The target is a helix-turn-helix domain-containing protein from Actinomycetes, possibly a single domain of it.

Target sequence: MSGFEKVQVGASGSTVSVEEAAHMLGIGRTLAYRLAAAGELPVPVVRIGRKLRIPAAPLRALLGLEPGEA

Starting antibody Fv, numbered sequentially along each chain: VH: QVQLQQSGSELVRPGASVKLSCKASGYGSTGGPTHWVKQRPGQGLEWIGTIFPRSGSTYYDEKFKNKATLTVDTSSSTAFMQLSSLTSEDSAVYFCTRQIYNAYSRHYEIYWGQGTLVTVSA VL: QAVVTQESALTTSPGETVTLTCRSSTGAVTDGNGPNWVQEKPDHFFTGLIGDATYRMPGVPARFSGSLIGHKAALTITGAQTEDESVYFCALWLDDTRVFGGGTKLTVL

The predicted pose of the binder on its target:
């Protein structure tokens, strides 16, 4: 996988921006974008249109958050 | 509130390795990343690296990639840092610090351990 | 290497307002740099004050506030007290590295 994967559009799951994910992960925006592009972020990265997005459910699971939190 | 309890001081010989621990307790202690920080006398603070407990993913400052190894045991809520091939330059106080996202405030909170003194003596 | 710069020392008096600053060598400080502030008291006792630019940690007195002002992160103590005498560090993410400032020694006389 080349640092991200395309996700089927139309799924009902929510996503957050790379910047918002960086904030939740406690890392910087620049580092987060570089890790996302290199496929080294600890959560999946998907391309939706021209933007990179982070699926909310895996991110919340990584952080130990209950479903529906944040 | 989250508390971070670090292992006791270490007196070690050059060339040896040491493994430091950082146990988290309290609400929300299992999900956020653990950062490790070095403080030498009269020097500032240096970030060594970061580990995410649930994935085990690690990210290091370049100058520590061949010095430090970060691991985690999620069942005990304990993060570890192994320092290898110790020299006098590694004598310092080492801290763990955690950033824990609070979903209600939508901000992360910052907690620090009390530090572990490592002395490398010939 | 990228550096974070803080005032080395500041002196204030009880009841006065003092502002500590945190500047990046790589550009303006934004919330994307994840700025935070920590206090070091004697014997390496560190306490988090400000979590992400502006978020005051639970239990931290209301006189402490964090902000982004003039391309820097700032820690303001409104109505300084003698127990505020200590060393304050800021930290930023600069590119791939978490970088701490050199610390500001605050003296309250």
């Amino acid at each position: 996988m080349s640092g991200f994967e395309k996700v089927q559009v139309g799924a009902s799951g929510s996503t957050v921006s790379v910047e918002e994910a960086a904030h939740m992960l406690g890392i910087g925006r620049t580092l987060a974008y570089r890790l996302a592009a290199a496929g080294e972020l600890p959560v999946p990265v998907v391309r939706i249109g021209r933007k990179l997005r982070i699926p909310a459910a895996p991110l919340r699971a990584l952080l130990g958050l209950e479903p529906g939190e944040a | 509130q989250v508390q971070l309890q670090q292992s006791g001081s270490e007196l070690v010989r050059p060339g040896a390795s040491v493994k430091l621990s950082c146990k988290a307790s309290g609400y929300g202690s299992t999900g956020g990343p653990t950062h490790w920080v070095k403080q030498r006398p009269g020097q500032g603070l240096e970030w060594i690296g970061t580990i995410f407990p649930r994935s085990g993913s690690t990210y290091y400052d370049e100058k520590f990639k061949n010095k430090a190894t970060l691991t985690v045991d999620t069942s005990s809520s304990t993060a570890f840092m192994q320092l290898s091939s110790l020299t006098s330059e590694d004598s310092a106080v080492y801290f763990c610090t955690r950033q824990i996202y609070n979903a209600y405030s939508r901000h992360y909170e910052i907690y620090w351990g009390q530090g572990t003194l490592v002395t490398v003596s010939a | 290497q990228a550096v974070v710069t803080q005032e080395s020392a500041l002196t204030t008096s009880p009841g006065e307002t003092v502002t500590l600053t945190c500047r990046s060598s790589t550009g303006a400080v934004t919330d994307g740099n994840g700025p935070n502030w920590v206090q070091e008291k004697p014997d390496h006792f560190f306490t988090g004050l400000i979590g992400d630019a502006t978020y005051r940690m639970p239990g931290v007195p209301a006189r402490f506030s964090g902000s982004l002002i003039g391309h820097k992160a700032a820690l303001t103590i409104t109505g300084a007290q003698t127990e505020d005498e200590s060393v304050y560090f800021c930290a930023l993410w600069l590119d791939d590295t978490r970088v701490f400032g050199g610390g500001t020694k605050l003296t309250v006389l």

Every structure and binding outcome described here is a computed prediction, and none has been measured.

The first mutant combines F to K at position H:52, W to L at position L:93 and D to F at position L:96 (H: and L: mark the heavy and light chains; target residues have no prefix). In the starting design, H:F52 rests against L25, P42 and L62. L:W93 hydrogen-bonds to the G26 backbone and covers I27, G28 and L31, while L:D96 contacts L31 and forms a salt bridge with R34. The modeled complex suggests that these substitutions greatly loosen binding, so the starting design remains the current lead. No reliable binding geometry emerges. Losing aromatic surface along with a charge pair is a plausible cause, although their contributions cannot be separated.

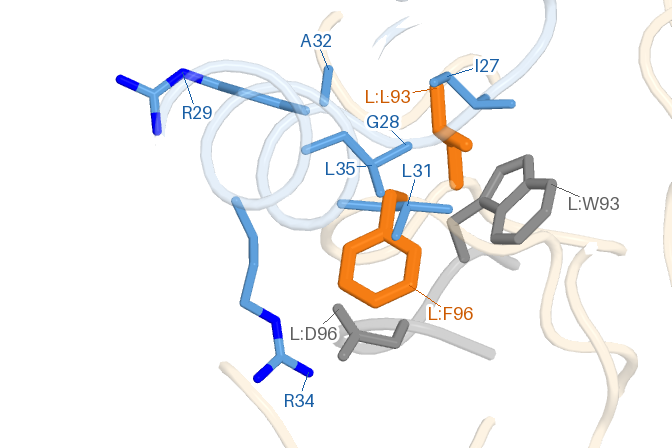
W to L at L:93 and D to F at L:96, overlaid on the earlier pose near I27, L31 and R34, with old side chains gray, new ones orange and target residues blue. Dashes in these pictures mark polar contacts in a single prediction; the discussion ignores those that don't recur across predictions.

The second mutant carries Y to M at position H:59, where the tyrosine lies against L35 and hydrogen-bonds to the E40 backbone. Our model estimates that the substitution diminishes binding, and it is dropped. Methionine only grazes L31, and new contacts elsewhere, H:P33 with L25 and a salt bridge from H:R106 to E20, do not compensate. The site probably needs the ring or its hydroxyl rather than hydrophobicity alone.

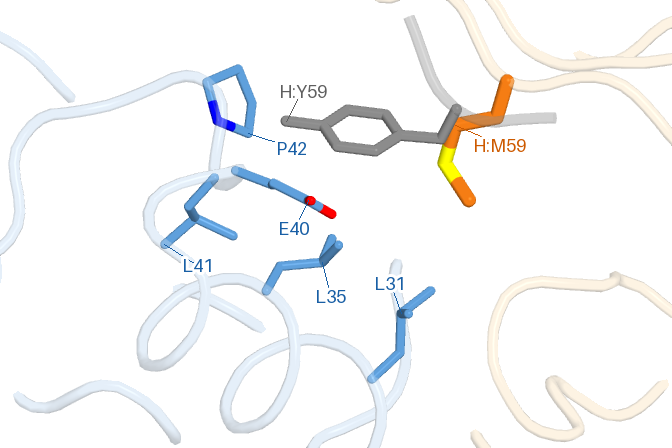
Y to M at H:59, with L31, L35 and E40.

Next come F to L at position H:52, Y to P at position H:101 and D to P at position L:95. H:F52 sits on L25, P42 and L62, H:Y101 sits on M24 and L65, and L:D95 brushes T30 and L31. This mutant's predicted binding underperforms that of the current lead. H:L52 loses L62, H:P101 loses M24, and L:P95 settles against T30. The antibody shifts, gaining contacts with G26, I27 and L63 but losing hydrogen bonds to the E40 and R29 backbones. The smaller side chains may fill the hydrophobic surface less well, though no substitution is isolated.

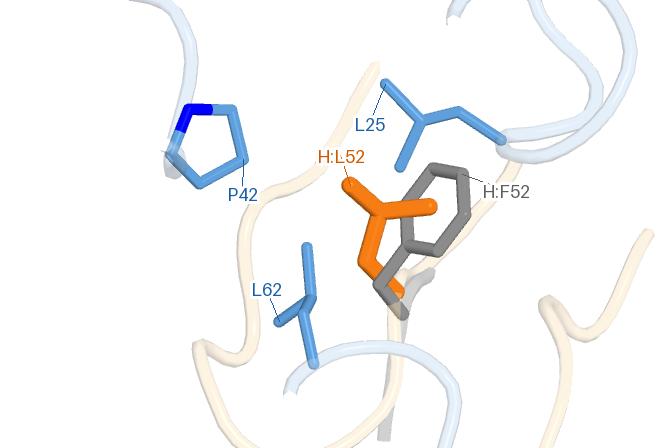
F to L at H:52, with L25, P42 and L62, the earlier binder overlaid on the new pose.

Y to R at position H:59 again replaces the tyrosine that engages L35 and the E40 backbone. The modeled complex suggests much looser binding than in the current lead. The antibody can no longer be placed with confidence. Together with the methionine result, this points to a preference for tyrosine over flexible side chains, and a charge beside L35 may add to the cost.

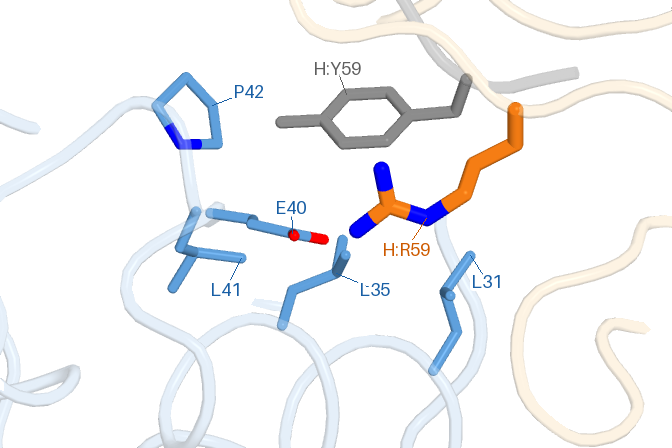
Y to R at H:59, overlaid on the earlier pose near L35, E40 and P42.

A to T at position L:53 alters a CDR-L2 residue that has no persistent contact with the target. Our model estimates that the substitution boosts binding, and this mutant becomes the current lead. Threonine makes no persistent contact either, so the contacts do not explain the gain. An indirect effect on neighboring L:D52, which meets H23, is conceivable.

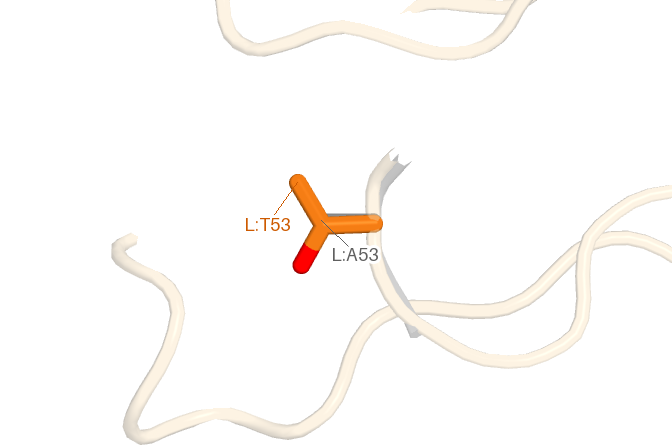
A to T at L:53, the earlier binder overlaid on the new pose, with no target residue near enough to draw.

A to S at position H:103 adds a hydroxyl to a CDR-H3 residue that, in the current lead, only skims R60 and L65. The mutant's predicted binding parallels that of the current lead, which is kept. Serine makes the same faint contacts, suggesting that its hydroxyl finds no useful partner.

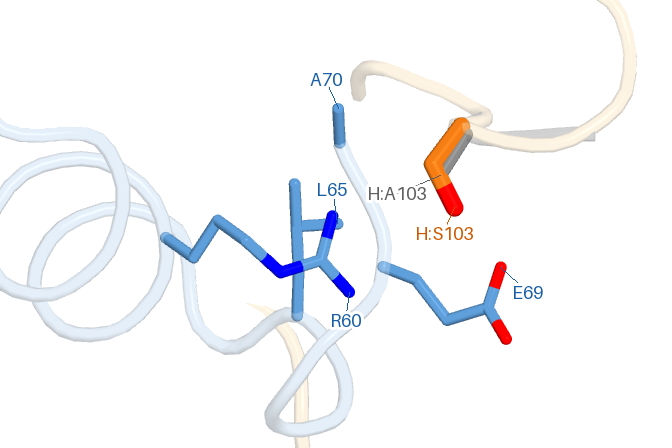
A to S at H:103, with R60, L65, E69 and A70.

S to A at position H:55 removes a hydroxyl from a residue in light contact with P42 and L62. The modeled complex suggests essentially unchanged binding, and the substitution is not retained. Alanine sits more snugly on P42, but the added nonpolar contact is apparently too small to matter.

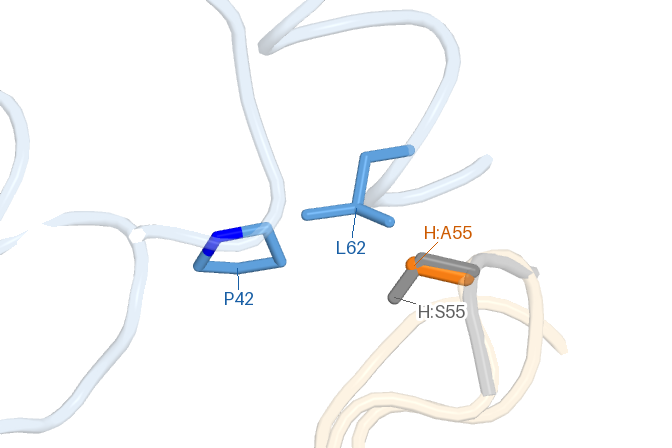
S to A at H:55, with P42 and L62.

H to N at position H:107 replaces a histidine that just reaches the target's H23. Our model estimates that binding diminishes relative to the current lead. Asparagine keeps that marginal contact, and H:R106 gains a backbone hydrogen bond to H23. These contacts do not account for the loss; the histidine may help to shape CDR-H3.

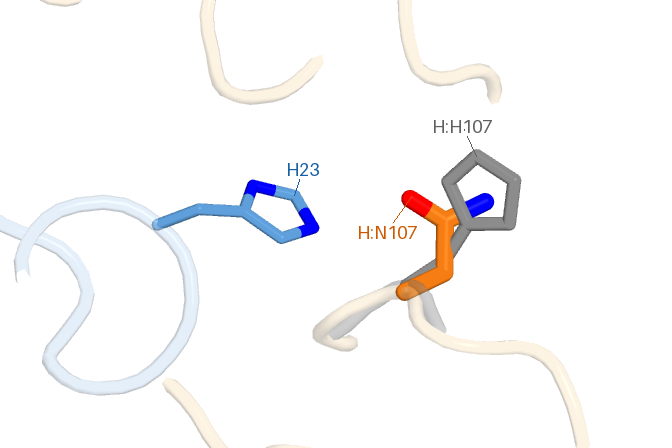
H to N at H:107, with the target's H23.

Another mutant joins G to S at position H:31, A to S at position H:103 and S to T at position H:105. H:G31 grazes L62, L63 and G64, H:A103 grazes R60 and L65, and H:S105 has no lasting contact. Its predicted binding falls far short of the current lead's. H:S31 presses on L63 and hydrogen-bonds to its backbone, H:S103 remains peripheral, and H:T105 stays off the target. Since the H:103 substitution is neutral alone, the cost probably comes from the others or from their combination.

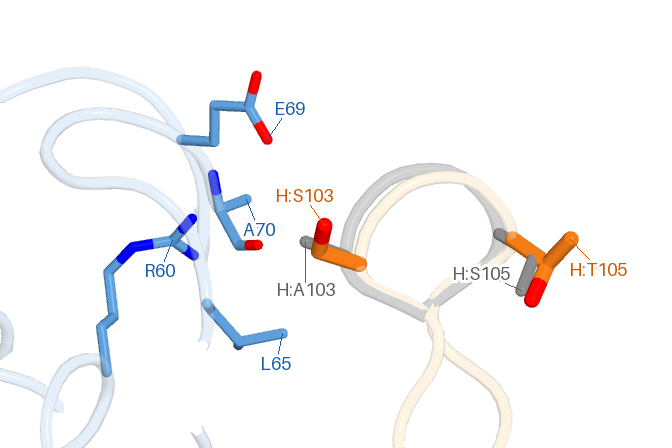
A to S at H:103 and S to T at H:105, with R60, L65, E69 and A70.

G to Y at position H:31 is then combined with Y to W at position H:108 and D to V at position L:96. The glycine borders L62 through G64, the tyrosine lies on H23 and G26, and the aspartate contacts L31 and pairs with R34. The modeled complex suggests that binding loosens sharply against the current lead. With no dependable arrangement to inspect, crowding by the larger rings and loss of the salt bridge both remain possible causes.

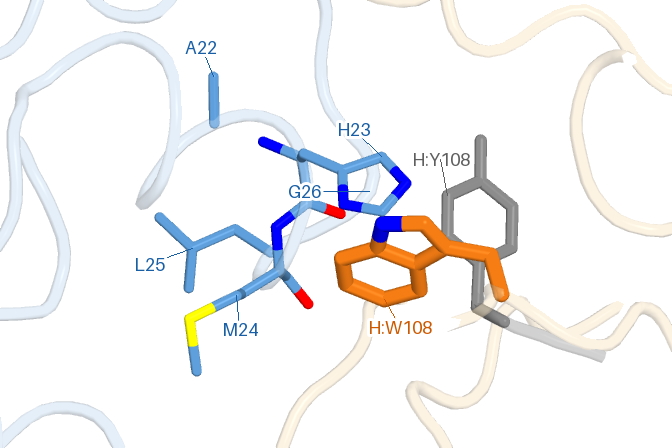
Y to W at H:108, overlaid on the earlier pose near A22 through G26.

The following mutant has G to S at position H:31, Q to K at position H:99 and R to K at position H:106. H:G31 skirts L62 through G64, H:Q99 rests on G26, and H:R106 brushes H23. Our model estimates that binding is greatly diminished, and it finds no trustworthy placement for the antibody. A lysine charge may be poorly accommodated against G26, but that substitution is not tested alone.

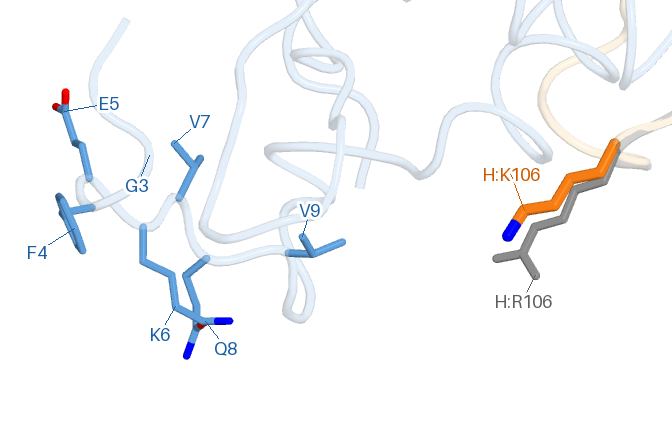
R to K at H:106, with target residues G3 through V9.

G to F at position H:31, S to D at position H:55 and Y to V at position H:101 are introduced together. The glycine lightly meets L62 through G64, the serine lightly meets P42 and L62, and the tyrosine covers M24 and L65. In predicted binding, this mutant underperforms the current lead by a wide margin. Its docking is too uncertain to assign contacts. Added bulk, a charge beside nonpolar residues and a lost ring could each contribute.

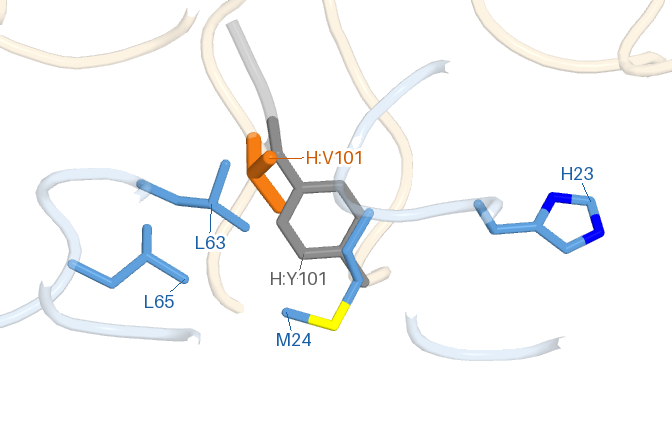
Y to V at H:101, with H23, M24, L63 and L65.

A mutant spanning both chains carries G to R at position H:32, D to T at position L:52 and D to H at position L:96. In the current lead, H:G32 grazes L63, L:D52 hydrogen-bonds to H23, and L:D96 contacts L31 and pairs with R34. The modeled complex suggests that the combination loosens binding. H:R32 hydrogen-bonds to the L63 backbone, L:T52 leans on H23, and L:H96 lies against R34 and hydrogen-bonds to it. That bond may be a poor replacement for the salt bridge, although the other substitutions could share responsibility.

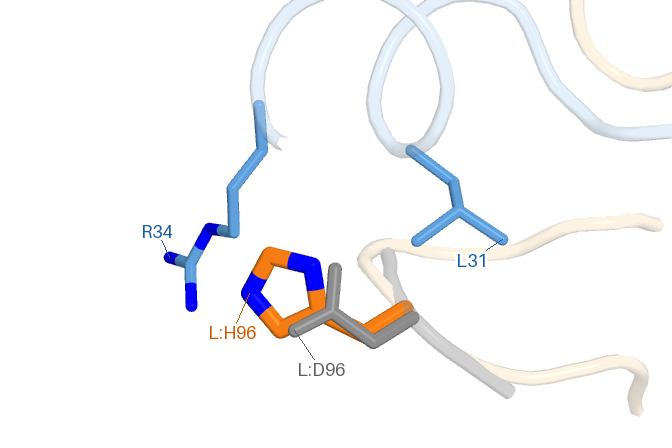
D to H at L:96, with L31 and R34.

G to S at position H:31 now appears alone, replacing the glycine at the edge of L62, L63 and G64. Our model estimates that it diminishes binding relative to the current lead. Serine again contacts L63 and hydrogen-bonds to its backbone, so added contact is no guarantee of improvement. Glycine may permit a loop conformation or close approach that side chains hinder, which would fit the poor showing of every mutant with serine, tyrosine or phenylalanine here.

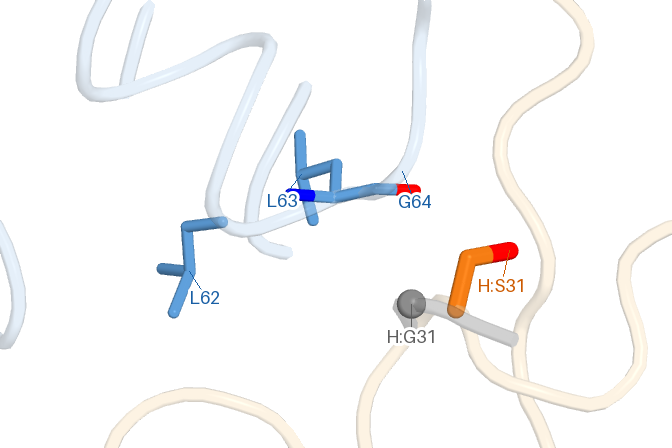
G to S at H:31, with L62, L63 and G64.

Y to R at position H:101 exchanges the ring lying across M24 and L65 for a long, basic side chain. The mutant's predicted binding is far weaker than the current lead's. Arginine still reaches both residues, so the difference probably lies in chemistry: a flexible, charged group suits this nonpolar patch less well than an aromatic ring. The mutants containing proline or valine here agree with that preference for a ring, though neither isolates it.

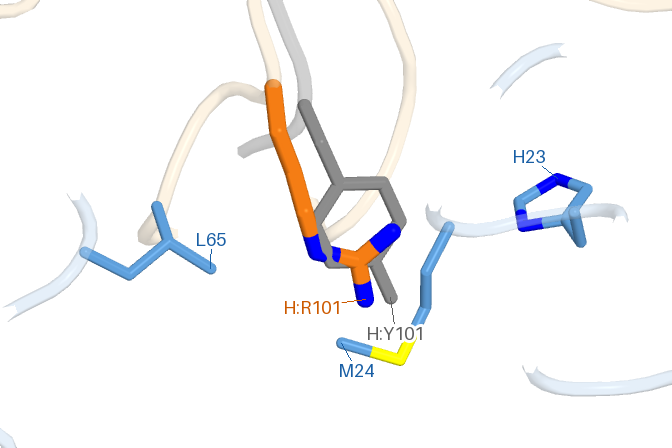
Y to R at H:101, with H23, M24 and L65.

T to G at position H:30, S to T at position H:57 and A to S at position H:103 make up the next mutant. H:T30 brushes G64, H:S57 rests on P42, and H:A103 skims R60 and L65. The modeled complex suggests tighter binding, and all three substitutions pass into the current lead. H:T57 stays on P42, while H:G30 and H:S103 have no persistent contact. Because the H:103 substitution is neutral alone, a better fit of threonine on P42 or a freer CDR-H1 seems more likely to be responsible, but neither is established.

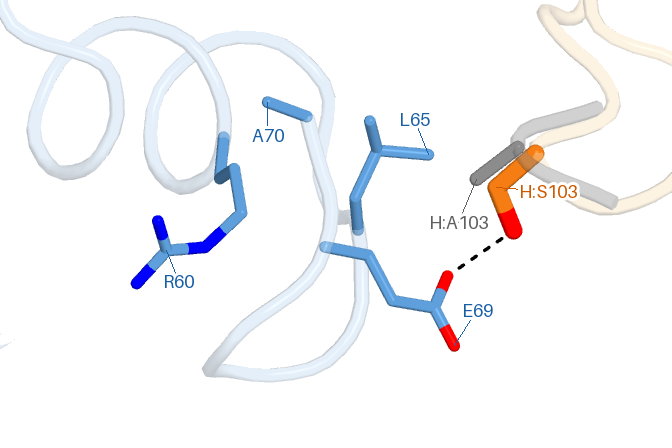
A to S at H:103, shown beside R60, L65, E69 and A70.

H to N at position H:107 is repeated on this background, replacing the histidine that lightly contacts H23. Our model estimates that it diminishes binding, and the current lead stands. Asparagine now sits more firmly on H23, and salt bridges appear from L:D31 to R29 and from L:D95 to R34. The contacts again leave the loss unexplained, but its recurrence suggests a role for the histidine itself.

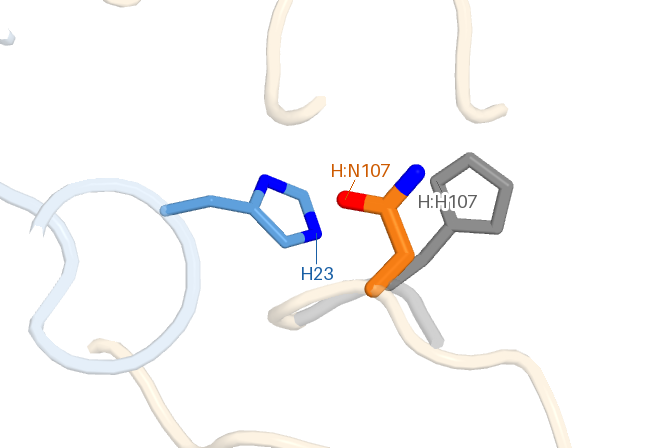
H to N at H:107, shown beside the target's H23.

The best design overall carries A to T at position L:53, T to G at position H:30, S to T at position H:57 and A to S at position H:103. It is predicted to bind better than the starting design, through a confidently modeled interface.

Final sequence: VH: QVQLQQSGSELVRPGASVKLSCKASGYGSGGGPTHWVKQRPGQGLEWIGTIFPRSGTTYYDEKFKNKATLTVDTSSSTAFMQLSSLTSEDSAVYFCTRQIYNSYSRHYEIYWGQGTLVTVSA VL: QAVVTQESALTTSPGETVTLTCRSSTGAVTDGNGPNWVQEKPDHFFTGLIGDTTYRMPGVPARFSGSLIGHKAALTITGAQTEDESVYFCALWLDDTRVFGGGTKLTVL

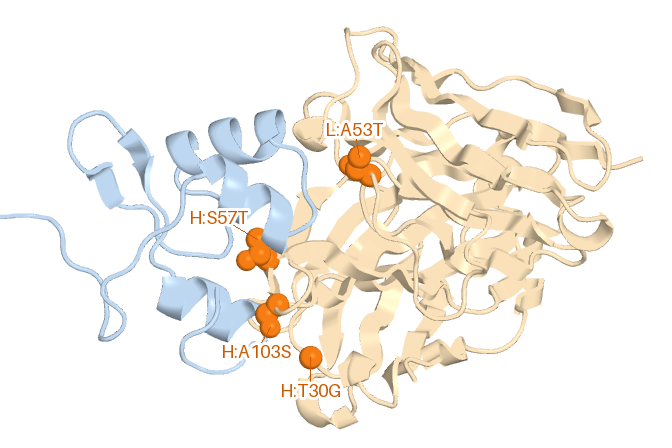
The whole final complex, with the target pale blue, the binder pale orange and side chains that differ from the start as orange spheres.

Against this target, the predictions favor aromatic side chains over its nonpolar surface: H:F52 on L25, P42 and L62, H:Y59 on L35, H:Y101 on M24 and L65, and L:W93 on I27, G28 and L31. Single substitutions support the tyrosines directly, whereas the case for H:F52 and L:W93 rests on contacts and combined mutants. Around these rings, the preferred design keeps an acidic L:D96 opposite R34, with H:Q99 and H:Y108 against G26 and L:D52 against H23. It also hydrogen-bonds to the target's backbone, from H:Y59 to E40, H:R54 to A61, L:W93 to G26 and L:G32 to R29.

The predictions argue against replacing the interface rings with charged or smaller side chains, and they favor keeping glycine at H:31 and histidine at H:107, even where alternatives add contacts. The predicted gains come from modest substitutions at or beyond the rim of the interface that leave the aromatic core intact.